The target is an ASCH domain-containing protein from Coriobacteriia, with the sequence MKAISVLPIWGTFFLFGAKSIECRTWQTSHRGDLLICTSSRREPGGISGHAVCVAKLVDIVPFRKKHLELACMDEMPAKPSYAWILEDVRLIRPFPVKGKLRIYEVDEPVEVMSEPVANLSRRAEKEALDVINELYFPLVHFGDDPDARELWS
The baseline binder is a nanobody, its residues numbered sequentially along the chain: EVQLVESGGGLVQPGGSLRLSCTTSTSIRRFIATGWYRQAPGKQRELVASIALSRNTKYADSMKGRFTISRDNARNTVFLEMNNLTTEDTAVYYCNARKYRSTSRYKDYWGQGTQVTVSS

A model of the two together, with the target as the first chain:
Amino acid sequence: MKAISVLPIWGTFFLFGAKSIECRTWQTSHRGDLLICTSSRREPGGISGHAVCVAKLVDIVPFRKKHLELACMDEMPAKPSYAWILEDVRLIRPFPVKGKLRIYEVDEPVEVMSEPVANLSRRAEKEALDVINELYFPLVHFGDDPDARELWS
Amino acid sequence: EVQLVESGGGLVQPGGSLRLSCTTSTSIRRFIATGWYRQAPGKQRELVASIALSRNTKYADSMKGRFTISRDNARNTVFLEMNNLTTEDTAVYYCNARKYRSTSRYKDYWGQGTQVTVSS
């Protein structure tokens, strides 16, 4: 499966349905399933060095102000950039991965654990919360940051 | 700038109910947590309830199932349903929203407050 790496905190915002646009200075011809992996950086509130979710890459367009909200950004990027439009972000069973630059292949099987997080029914929301608490929460690095803990609980 | 606008406060008799609303000027999904604090005269501001981006909720112990927090992402609104009110619930209630900035930095935003008065 094609994959990209993000900083651990942005992986968390994907999981909770706040982020569905990724900002990059480069493009790809790939469309369809994209595995979201987190870099090895230890960021409070994030899971480091794991594949954390899968999304559908449906389009790549020039980054505009309208993309800021779903990219979880406050300001336009300093360089001309592209908005990678992702749909159907789904929880998976997380697994360790060594991230690479740009787009790369991950050969491990991907076990999808939820419906798309943006459109959960009440039943599916409860099931997704159970997955978060059982599979993701034990992997989170909190450090001494109470705000990072508040994000998860 | 982010703005939080509270509504739904007022005067109510003991045993009564109120529903507070807080609307955010930007998407509520940008906040890692949203919730309610209160401050009675001569007391410190205290947590009442919060709801995290994860949808997990927490309540101050004194609320013991009388209060329910919820949020509506489509309306950018967080609600506090307050039931079985007592005179001890009289306070100014403040909406709070906490936004991730970068590098483990967070910023709190506060509403101007709405008065809740519980009296016979």
Structures and outcomes alike are computed here: each change in binding is a prediction, not a measurement.

It seems that Ser54Asn, when placed in the baseline, is strongly unfavorable to predicted binding. Residue 54 sits in CDR2, where the binder's serine packs on target Phe16 and Trp152 and its side chain hydrogen-bonds to the backbone of Trp152. The asparagine keeps that hydrogen bond and the Phe16 contact, but trades Trp152 packing for Leu129. Elsewhere, binder Arg98 loses its salt bridge with target Asp147, and binder Tyr100 no longer packs on target Trp10. The larger polar side chain probably fits less well here, at the expense of these neighboring contacts. The baseline keeps Ser54.

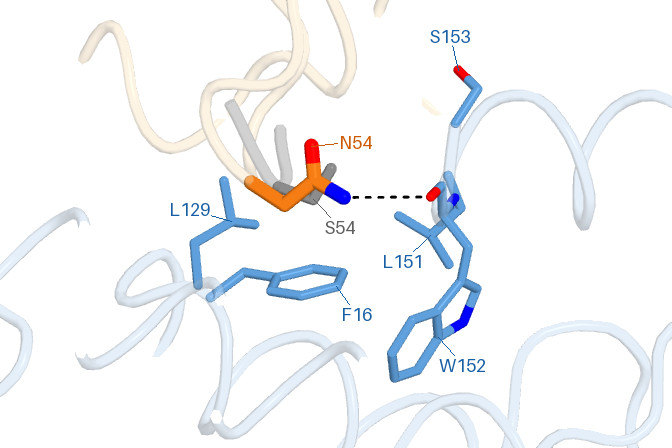
Close-up of Ser54Asn, with the old side chain in gray, the new one in orange and target residues Phe16, Leu129, Leu151, Trp152 and Ser153 in blue. In every panel, a dashed line is a polar contact in that particular model; the text counts only contacts that most of the models share.

Outcome of Ser104His: the mutation is predicted to leave the complex with the target essentially unchanged. Residue 104 is in CDR3, at the edge of the interface, where the binder's serine only grazes target Pro44 and Asp145. Histidine is larger and aromatic, yet it touches the same two residues just as lightly. A side chain with so little contact before and after probably has little influence on binding. The mutation is not carried forward.

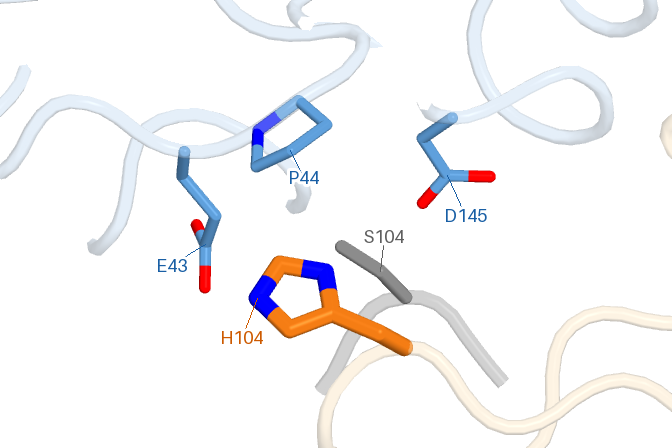
Close-up of Ser104His, with target residues Glu43, Pro44 and Asp145.

With Tyr106Phe, predicted binding weakens relative to the baseline. Tyr106 lies late in CDR3 and packs on target Asp147. Phenylalanine, which is tyrosine without its hydroxyl, still packs there. The visible losses are elsewhere in the binder: Arg29 gives up a side-chain hydrogen bond to the backbone of target Gly17, Arg98 loses its salt bridge with Asp147, and Tyr100 loses its packing on Trp10. The weaker prediction may reflect those lost contacts, particularly the charged one, more than any change at position 106 itself. Tyr106 stays.

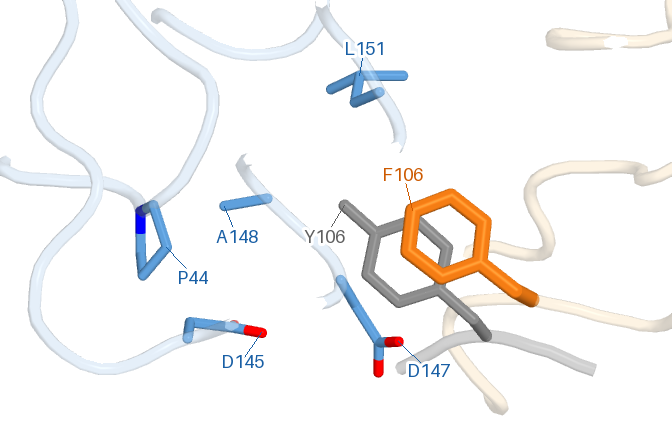
Close-up of Tyr106Phe, with target residues Pro44, Asp145, Asp147, Ala148 and Leu151.

As a variant of the baseline, Tyr106Leu is predicted to be an about equally effective binder of the target. The smaller, non-aromatic leucine has no lasting contact with the target, so the packing on Asp147 disappears. Binder Tyr100 partly makes up for this: it now packs on Asp147 and hydrogen-bonds through its side chain to the backbone of target Pro44, although it leaves Trp10. Arg29 also packs on target Gly17, while Arg101 loses its salt bridge with Asp74. These gains and losses may roughly cancel. Since leucine lacks the hydroxyl too, its absence alone cannot explain the weaker phenylalanine variant. The baseline is unchanged.

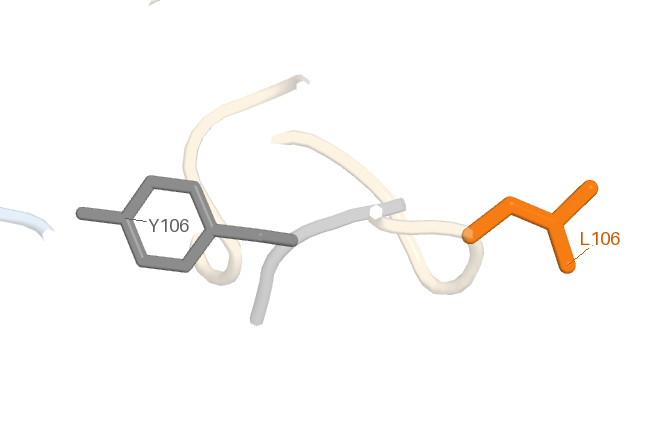
Close-up of Tyr106Leu, with the old binder laid onto the new pose and no target residue close enough to be drawn.

Here's the computed read on Leu53Phe: probably a large loss in affinity. Leu53 is a CDR2 residue that packs on two aromatic target residues, Phe13 and Phe16. Phenylalanine is also hydrophobic, so the swap looks conservative on paper, but the model does not settle on a trustworthy placement for it and its new contacts cannot be read. One plausible inference is that the bulkier ring does not fit the space leucine fills. Leu53 is retained.

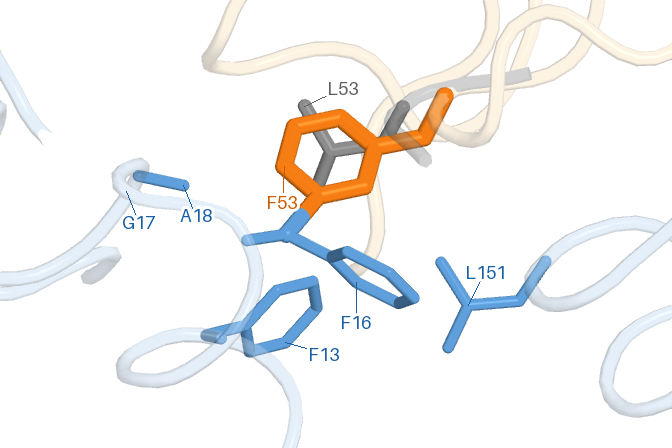
Close-up of Leu53Phe, with target residues Phe13, Phe16, Gly17, Ala18 and Leu151.

It seems that Ala33Gly + Ser54Thr + Tyr100Phe, when placed in the baseline, is unfavorable to predicted binding. In CDR1, Ala33 packs on target Glu150, and glycine, with no side chain beyond hydrogen, loses that contact. In CDR2, Thr54 still packs on Phe16 but not on Trp152, and its hydrogen bond moves from the backbone of Trp152 to that of Leu151. In CDR3, Phe100 packs on target Ile9, Trp10 and Phe13 just as the tyrosine does. The lost packing at positions 33 and 54 may contribute, but the round cannot divide the blame among three mutations. None is kept.

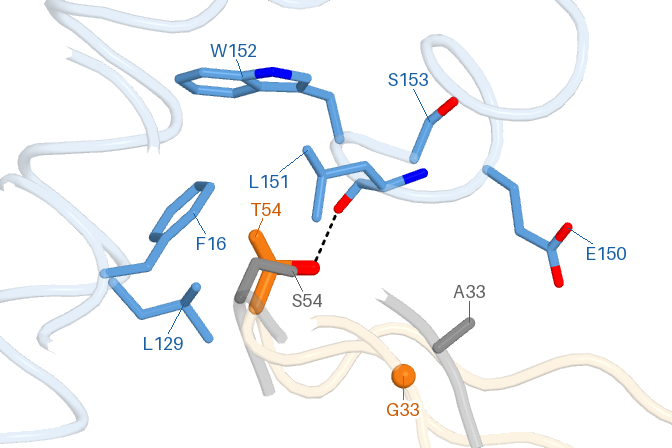
Close-up of Ser54Thr and Ala33Gly, with target residues Phe16, Leu129, Glu150, Leu151, Trp152 and Ser153.

Outcome of Ala52Ser + Lys99Arg + Arg101Ser: the combination is predicted to stabilize the complex with the target. In CDR2, Ser52 makes the same light contact with Glu150, Leu151 and Ser153 as the alanine. In CDR3, Arg99 preserves the salt bridge that Lys99 makes with target Asp74, while Ser101 gives up a second bridge to that same aspartate. Elsewhere, binder Arg29 packs on Gly17 and hydrogen-bonds to the backbone of Val117, and Ser54 adds a hydrogen bond to the backbone of Leu151. Some packing by Ser27, Ile32 and Arg55 is lost. One positive charge facing Asp74 may be enough, but the mutations are not separated. All three enter the new baseline.

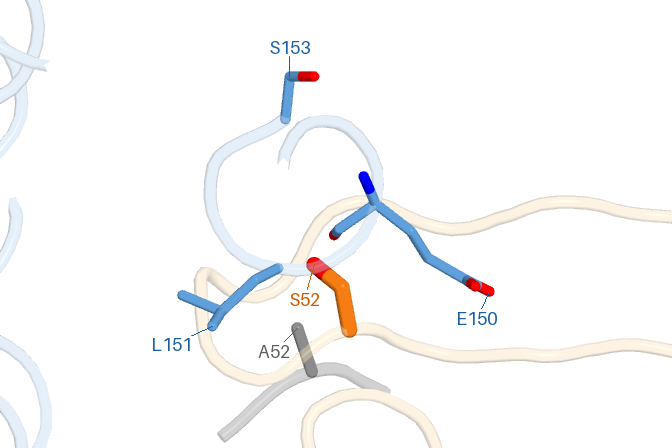
Close-up of Ala52Ser, with target residues Glu150, Leu151 and Ser153.

With Ala33Pro + Ser52Leu + Tyr106Phe, predicted binding weakens greatly against the new baseline. The three mutations touch CDR1, CDR2 and CDR3 in turn. Before them, Ala33 packs on target Glu150, Ser52 lightly touches Glu150, Leu151 and Ser153, and Tyr106 packs on Asp147. Afterward, none of the three new side chains has a reliable modeled position, so no replacement contacts can be described. Tyr106Phe alone is predicted to weaken the earlier baseline, though less severely. Leucine's greater bulk at position 52 may add to the problem, but the combination cannot prove it. All three are dropped.

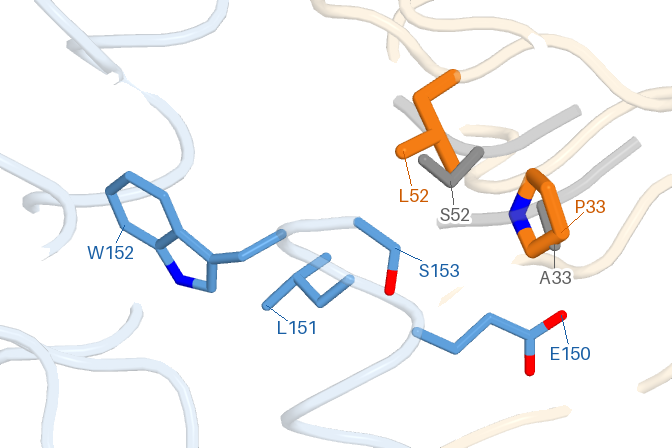
Close-up of Ser52Leu and Ala33Pro, with target residues Glu150, Leu151, Trp152 and Ser153.

As a variant of the baseline, Thr26Tyr is predicted to be a much weaker binder of the target. Thr26 sits at the start of CDR1 and packs on target Glu69. The tyrosine makes no lasting contact with the target, and in CDR2 the hydrogen bond from Ser54 to the backbone of Trp152 also goes. A large aromatic side chain is probably poorly accommodated where the compact threonine fits beside Glu69. Thr26 remains.

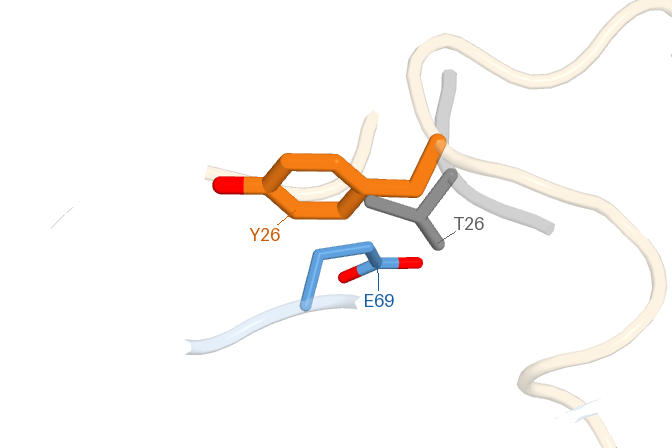
Close-up of Thr26Tyr, with target residue Glu69.

Here's the computed read on Leu53Gly + Arg98Gly + Ser101Gly: probably a large loss in affinity. In the current baseline, Leu53 packs on target Phe16 and Leu151, and Arg98 in CDR3 forms salt bridges with Asp147 and Glu150. Ser101 merely brushes Asp74. Glycine can replace neither leucine's hydrophobic side chain nor arginine's charge, which is a likely reason for the drop. The model places none of the three glycines with confidence, and their separate effects remain unknown. The baseline does not change.

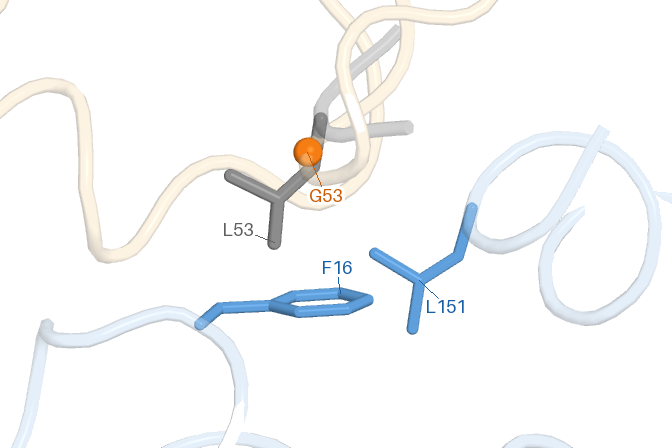
Close-up of Leu53Gly, with target residues Phe16 and Leu151.

It seems that Arg30Val, when placed in the baseline, is strongly unfavorable to predicted binding. Arg30, in CDR1, forms salt bridges with target Glu69 and Asp74 and packs on Cys72. Valine retains only packing, against Glu69. Nearby residues respond: Ile32 now packs on Phe13, Arg99 hydrogen-bonds to the backbone of Glu69, and Thr103 hydrogen-bonds to Asp74. Against that, Arg29 loses Ala18, Ile32 loses Asp147 and Leu53 loses Leu151. The likely cost is the positive charge, which an uncharged valine cannot supply between two acidic residues. Arg30 is kept.

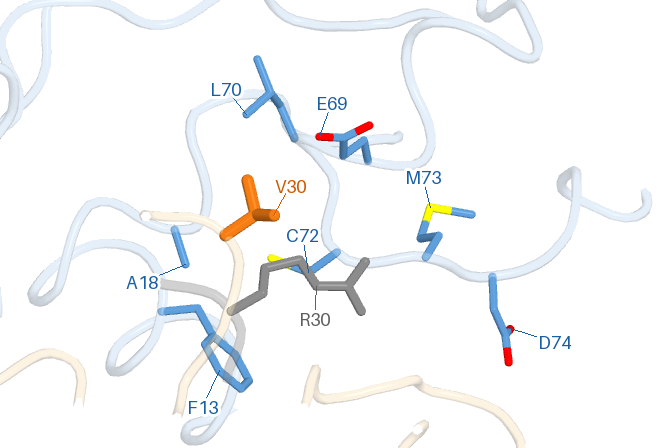
Close-up of Arg30Val, with target residues Phe13, Ala18, Glu69, Leu70, Cys72, Met73 and Asp74.

Outcome of Ser52Gly + Asn56Lys + Arg99Lys: the combination is predicted to destabilize the complex with the target severely. The direct contacts change little. In CDR2, Gly52 touches only Ser153 lightly, without serine's slight contact with Glu150 and Leu151, and Lys56 packs on Ser153 as the asparagine does. In CDR3, Lys99 maintains the salt bridge with Asp74. Elsewhere, Ile32 loses Asp147, Leu53 loses Leu151, and Ser54 exchanges its hydrogen bond to the backbone of Leu151 for one to that of Ser153. These modest shifts do not clearly explain so large a drop, and no single mutation can be blamed. All three are set aside.

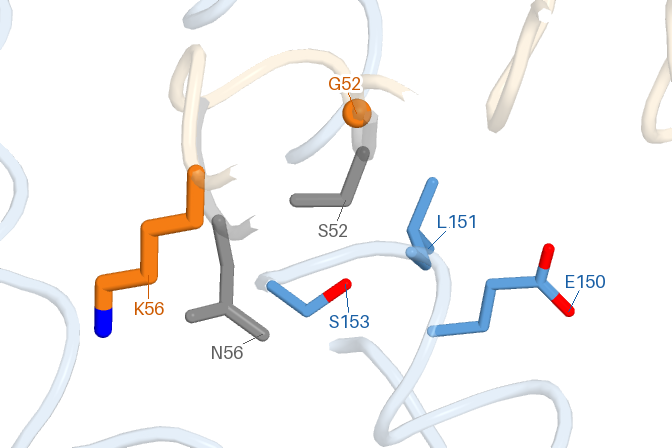
Close-up of Asn56Lys and Ser52Gly, with target residues Glu150, Leu151 and Ser153.

With Leu53Gln, predicted binding weakens relative to the baseline. Glutamine still packs on target Phe16 and Leu151, as leucine does, and its side chain even adds a hydrogen bond to the backbone of Phe16. Elsewhere, Arg29 loses its hydrogen bond to the backbone of Val117. The inference is that a polar side chain suits this hydrophobic patch less well than leucine, and that one added hydrogen bond does not make up the difference. Leu53 stays.

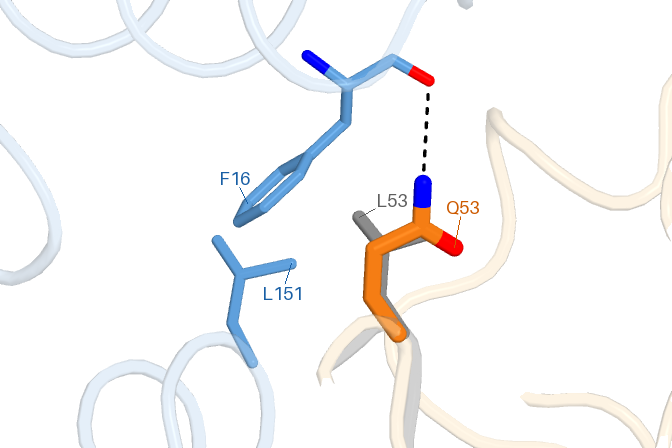
Close-up of Leu53Gln, with target residues Phe16 and Leu151.

As a variant of the baseline, Arg30Trp is predicted to be a much weaker binder of the target. Tryptophan keeps the packing on target Cys72 but loses both of arginine's salt bridges, to Glu69 and Asp74. Binder Ser27 gains packing on Glu69, which evidently does not compensate in the prediction. As with valine at this position, the missing positive charge is the likeliest reason; a large aromatic surface does not stand in for it. Arg30 remains in the baseline.

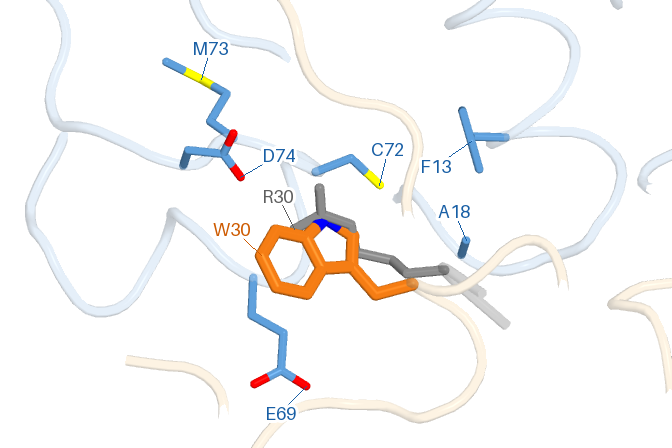
Close-up of Arg30Trp, with target residues Phe13, Ala18, Glu69, Cys72, Met73 and Asp74.

Here's the computed read on Ala33Val: probably a gain in affinity. Position 33, in CDR1, packs on target Glu150 with either side chain, and no other contact changes. Valine is somewhat larger and more hydrophobic than alanine, so it may fill the space beside Glu150 more fully, though the contacts alone do not show this. Val33 joins Ser52, Arg99 and Ser101 in the baseline.

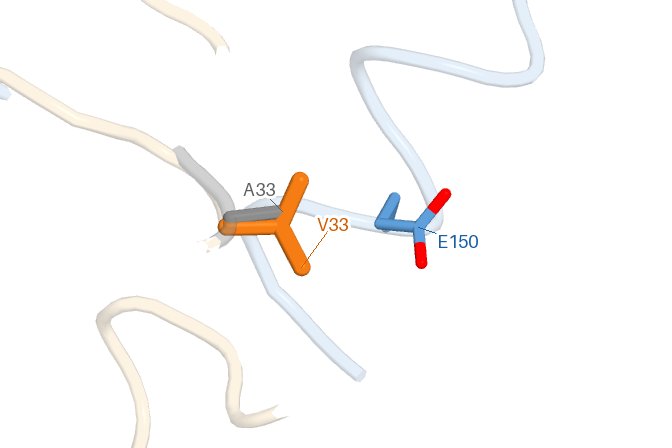
Close-up of Ala33Val, with target residue Glu150.

It seems that Arg30Tyr + Ile32Trp + Ser54Ile, when placed in the baseline, is strongly unfavorable to predicted binding. In CDR1, Tyr30 packs on Glu69 but loses the salt bridges to Glu69 and Asp74, while Trp32 keeps Phe13 and Leu151 but leaves Asp147. In CDR2, Ile54 packs on Phe16 and Leu129, losing Trp152 and both hydrogen bonds to the target backbone, at Leu151 and Trp152. Binder Lys58 also loses a salt bridge with Glu150. New contacts from Asn56 and Arg99 do not offset this in the prediction. Replacing charged and polar side chains with ones that cannot form the same bonds probably matters, but the individual shares are unknown. None is adopted.

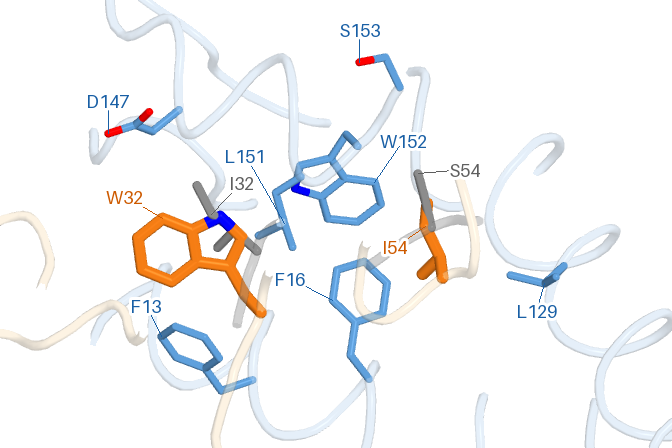
Close-up of Ser54Ile and Ile32Trp, with target residues Phe13, Phe16, Leu129, Asp147, Leu151, Trp152 and Ser153.

Outcome of Ser54Asn, now in the updated baseline: the mutation is predicted to stabilize the complex with the target. Here asparagine keeps the packing on both Phe16 and Trp152 and the hydrogen bond to the backbone of Trp152. It also hydrogen-bonds to target Asn133, and its backbone pairs with that of Leu151. In the original baseline, the same mutation loses Trp152 packing and is predicted to be much worse. The longer polar side chain seems to pay off only when it can reach Asn133 without giving up the older contacts. Which of the intervening mutations allows this is not isolated. Asn54 is carried forward.

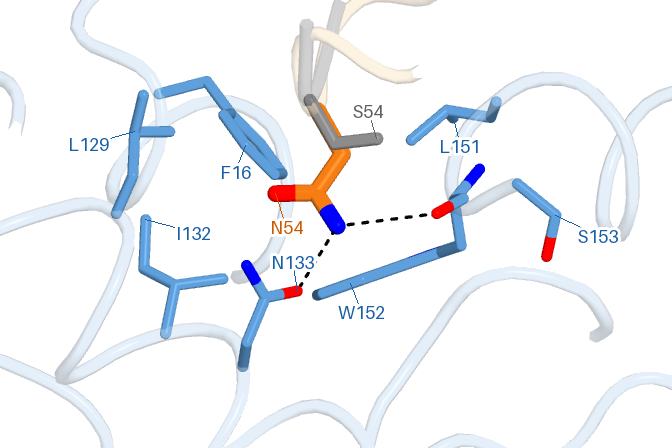
Close-up of Ser54Asn, with target residues Phe16, Leu129, Ile132, Asn133, Leu151, Trp152 and Ser153.

With Ser52Trp, predicted binding weakens greatly relative to the baseline. The tryptophan makes more direct contact than the serine, packing on target Asp147, Glu150 and Leu151. Arg30, Lys58 and Ser102 gain packing as well. But Val33 loses Glu150, Asn54 loses its hydrogen bond to Asn133, and Arg29 loses Gly17. The bulky aromatic side chain probably disturbs better-placed neighbors, so added contact at one position does not mean a better interface. Ser52 is retained.

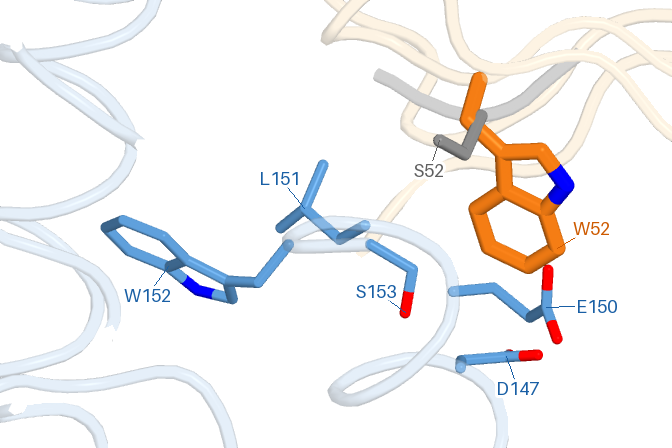
Close-up of Ser52Trp, with target residues Asp147, Glu150, Leu151, Trp152 and Ser153.

The best design overall carries Ala33Val + Ala52Ser + Ser54Asn + Lys99Arg + Arg101Ser and is predicted to bind far more strongly than the original nanobody: EVQLVESGGGLVQPGGSLRLSCTTSTSIRRFIVTGWYRQAPGKQRELVASISLNRNTKYADSMKGRFTISRDNARNTVFLEMNNLTTEDTAVYYCNARRYSSTSRYKDYWGQGTQVTVSS

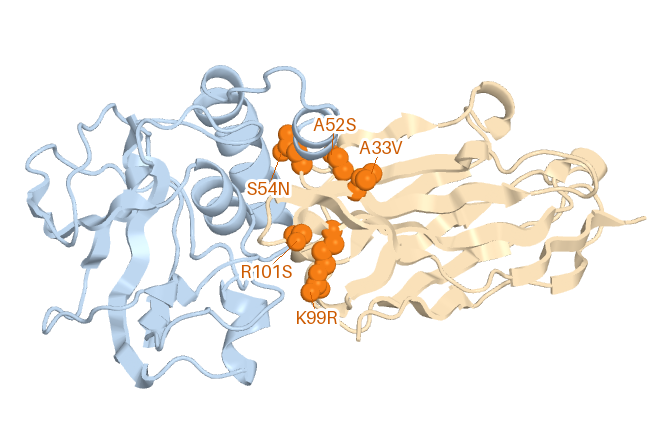
The whole final complex, with the target in pale blue, the binder in pale orange and the side chains that differ from the start shown as orange spheres.

Taken together, the predictions favor a binder that matches positive charge to the target's acidic residues and fits compact side chains against its hydrophobic surface. Position 30 should stay arginine, facing Glu69 and Asp74: valine and tryptophan each fail there alone, and tyrosine fails in a combination. Arg98, bridging Asp147 and Glu150, and a positive residue at position 99, near Asp74, also appear useful, although neither is tested alone. A second positive charge at position 101 seems dispensable, since serine there is part of an improved combination.

Position 53 favors leucine against Phe13, Phe16 and Leu151. Phenylalanine and glutamine both lower the prediction, and glycine does so within a combination. At position 54, a small polar side chain that bonds to the target backbone works, and asparagine is better still once it also reaches Asn133; its earlier failure is a warning that this benefit depends on the surrounding design. Position 33 favors valine over alanine beside Glu150, while glycine and proline appear only in losing combinations.

Positions 26 and 52 call for small side chains; tyrosine at 26 and tryptophan at 52 are both predicted to be very costly. Tyr100 provides aromatic packing on Ile9, Trp10 and Phe13, but its hydroxyl is not tested in isolation. Tyr106 is better kept than changed to phenylalanine, though leucine is about neutral, and position 104 tolerates histidine. The main things to avoid are losing charge opposite the acidic residues, placing polar groups on the hydrophobic patch, and adding bulk that displaces contacts already working.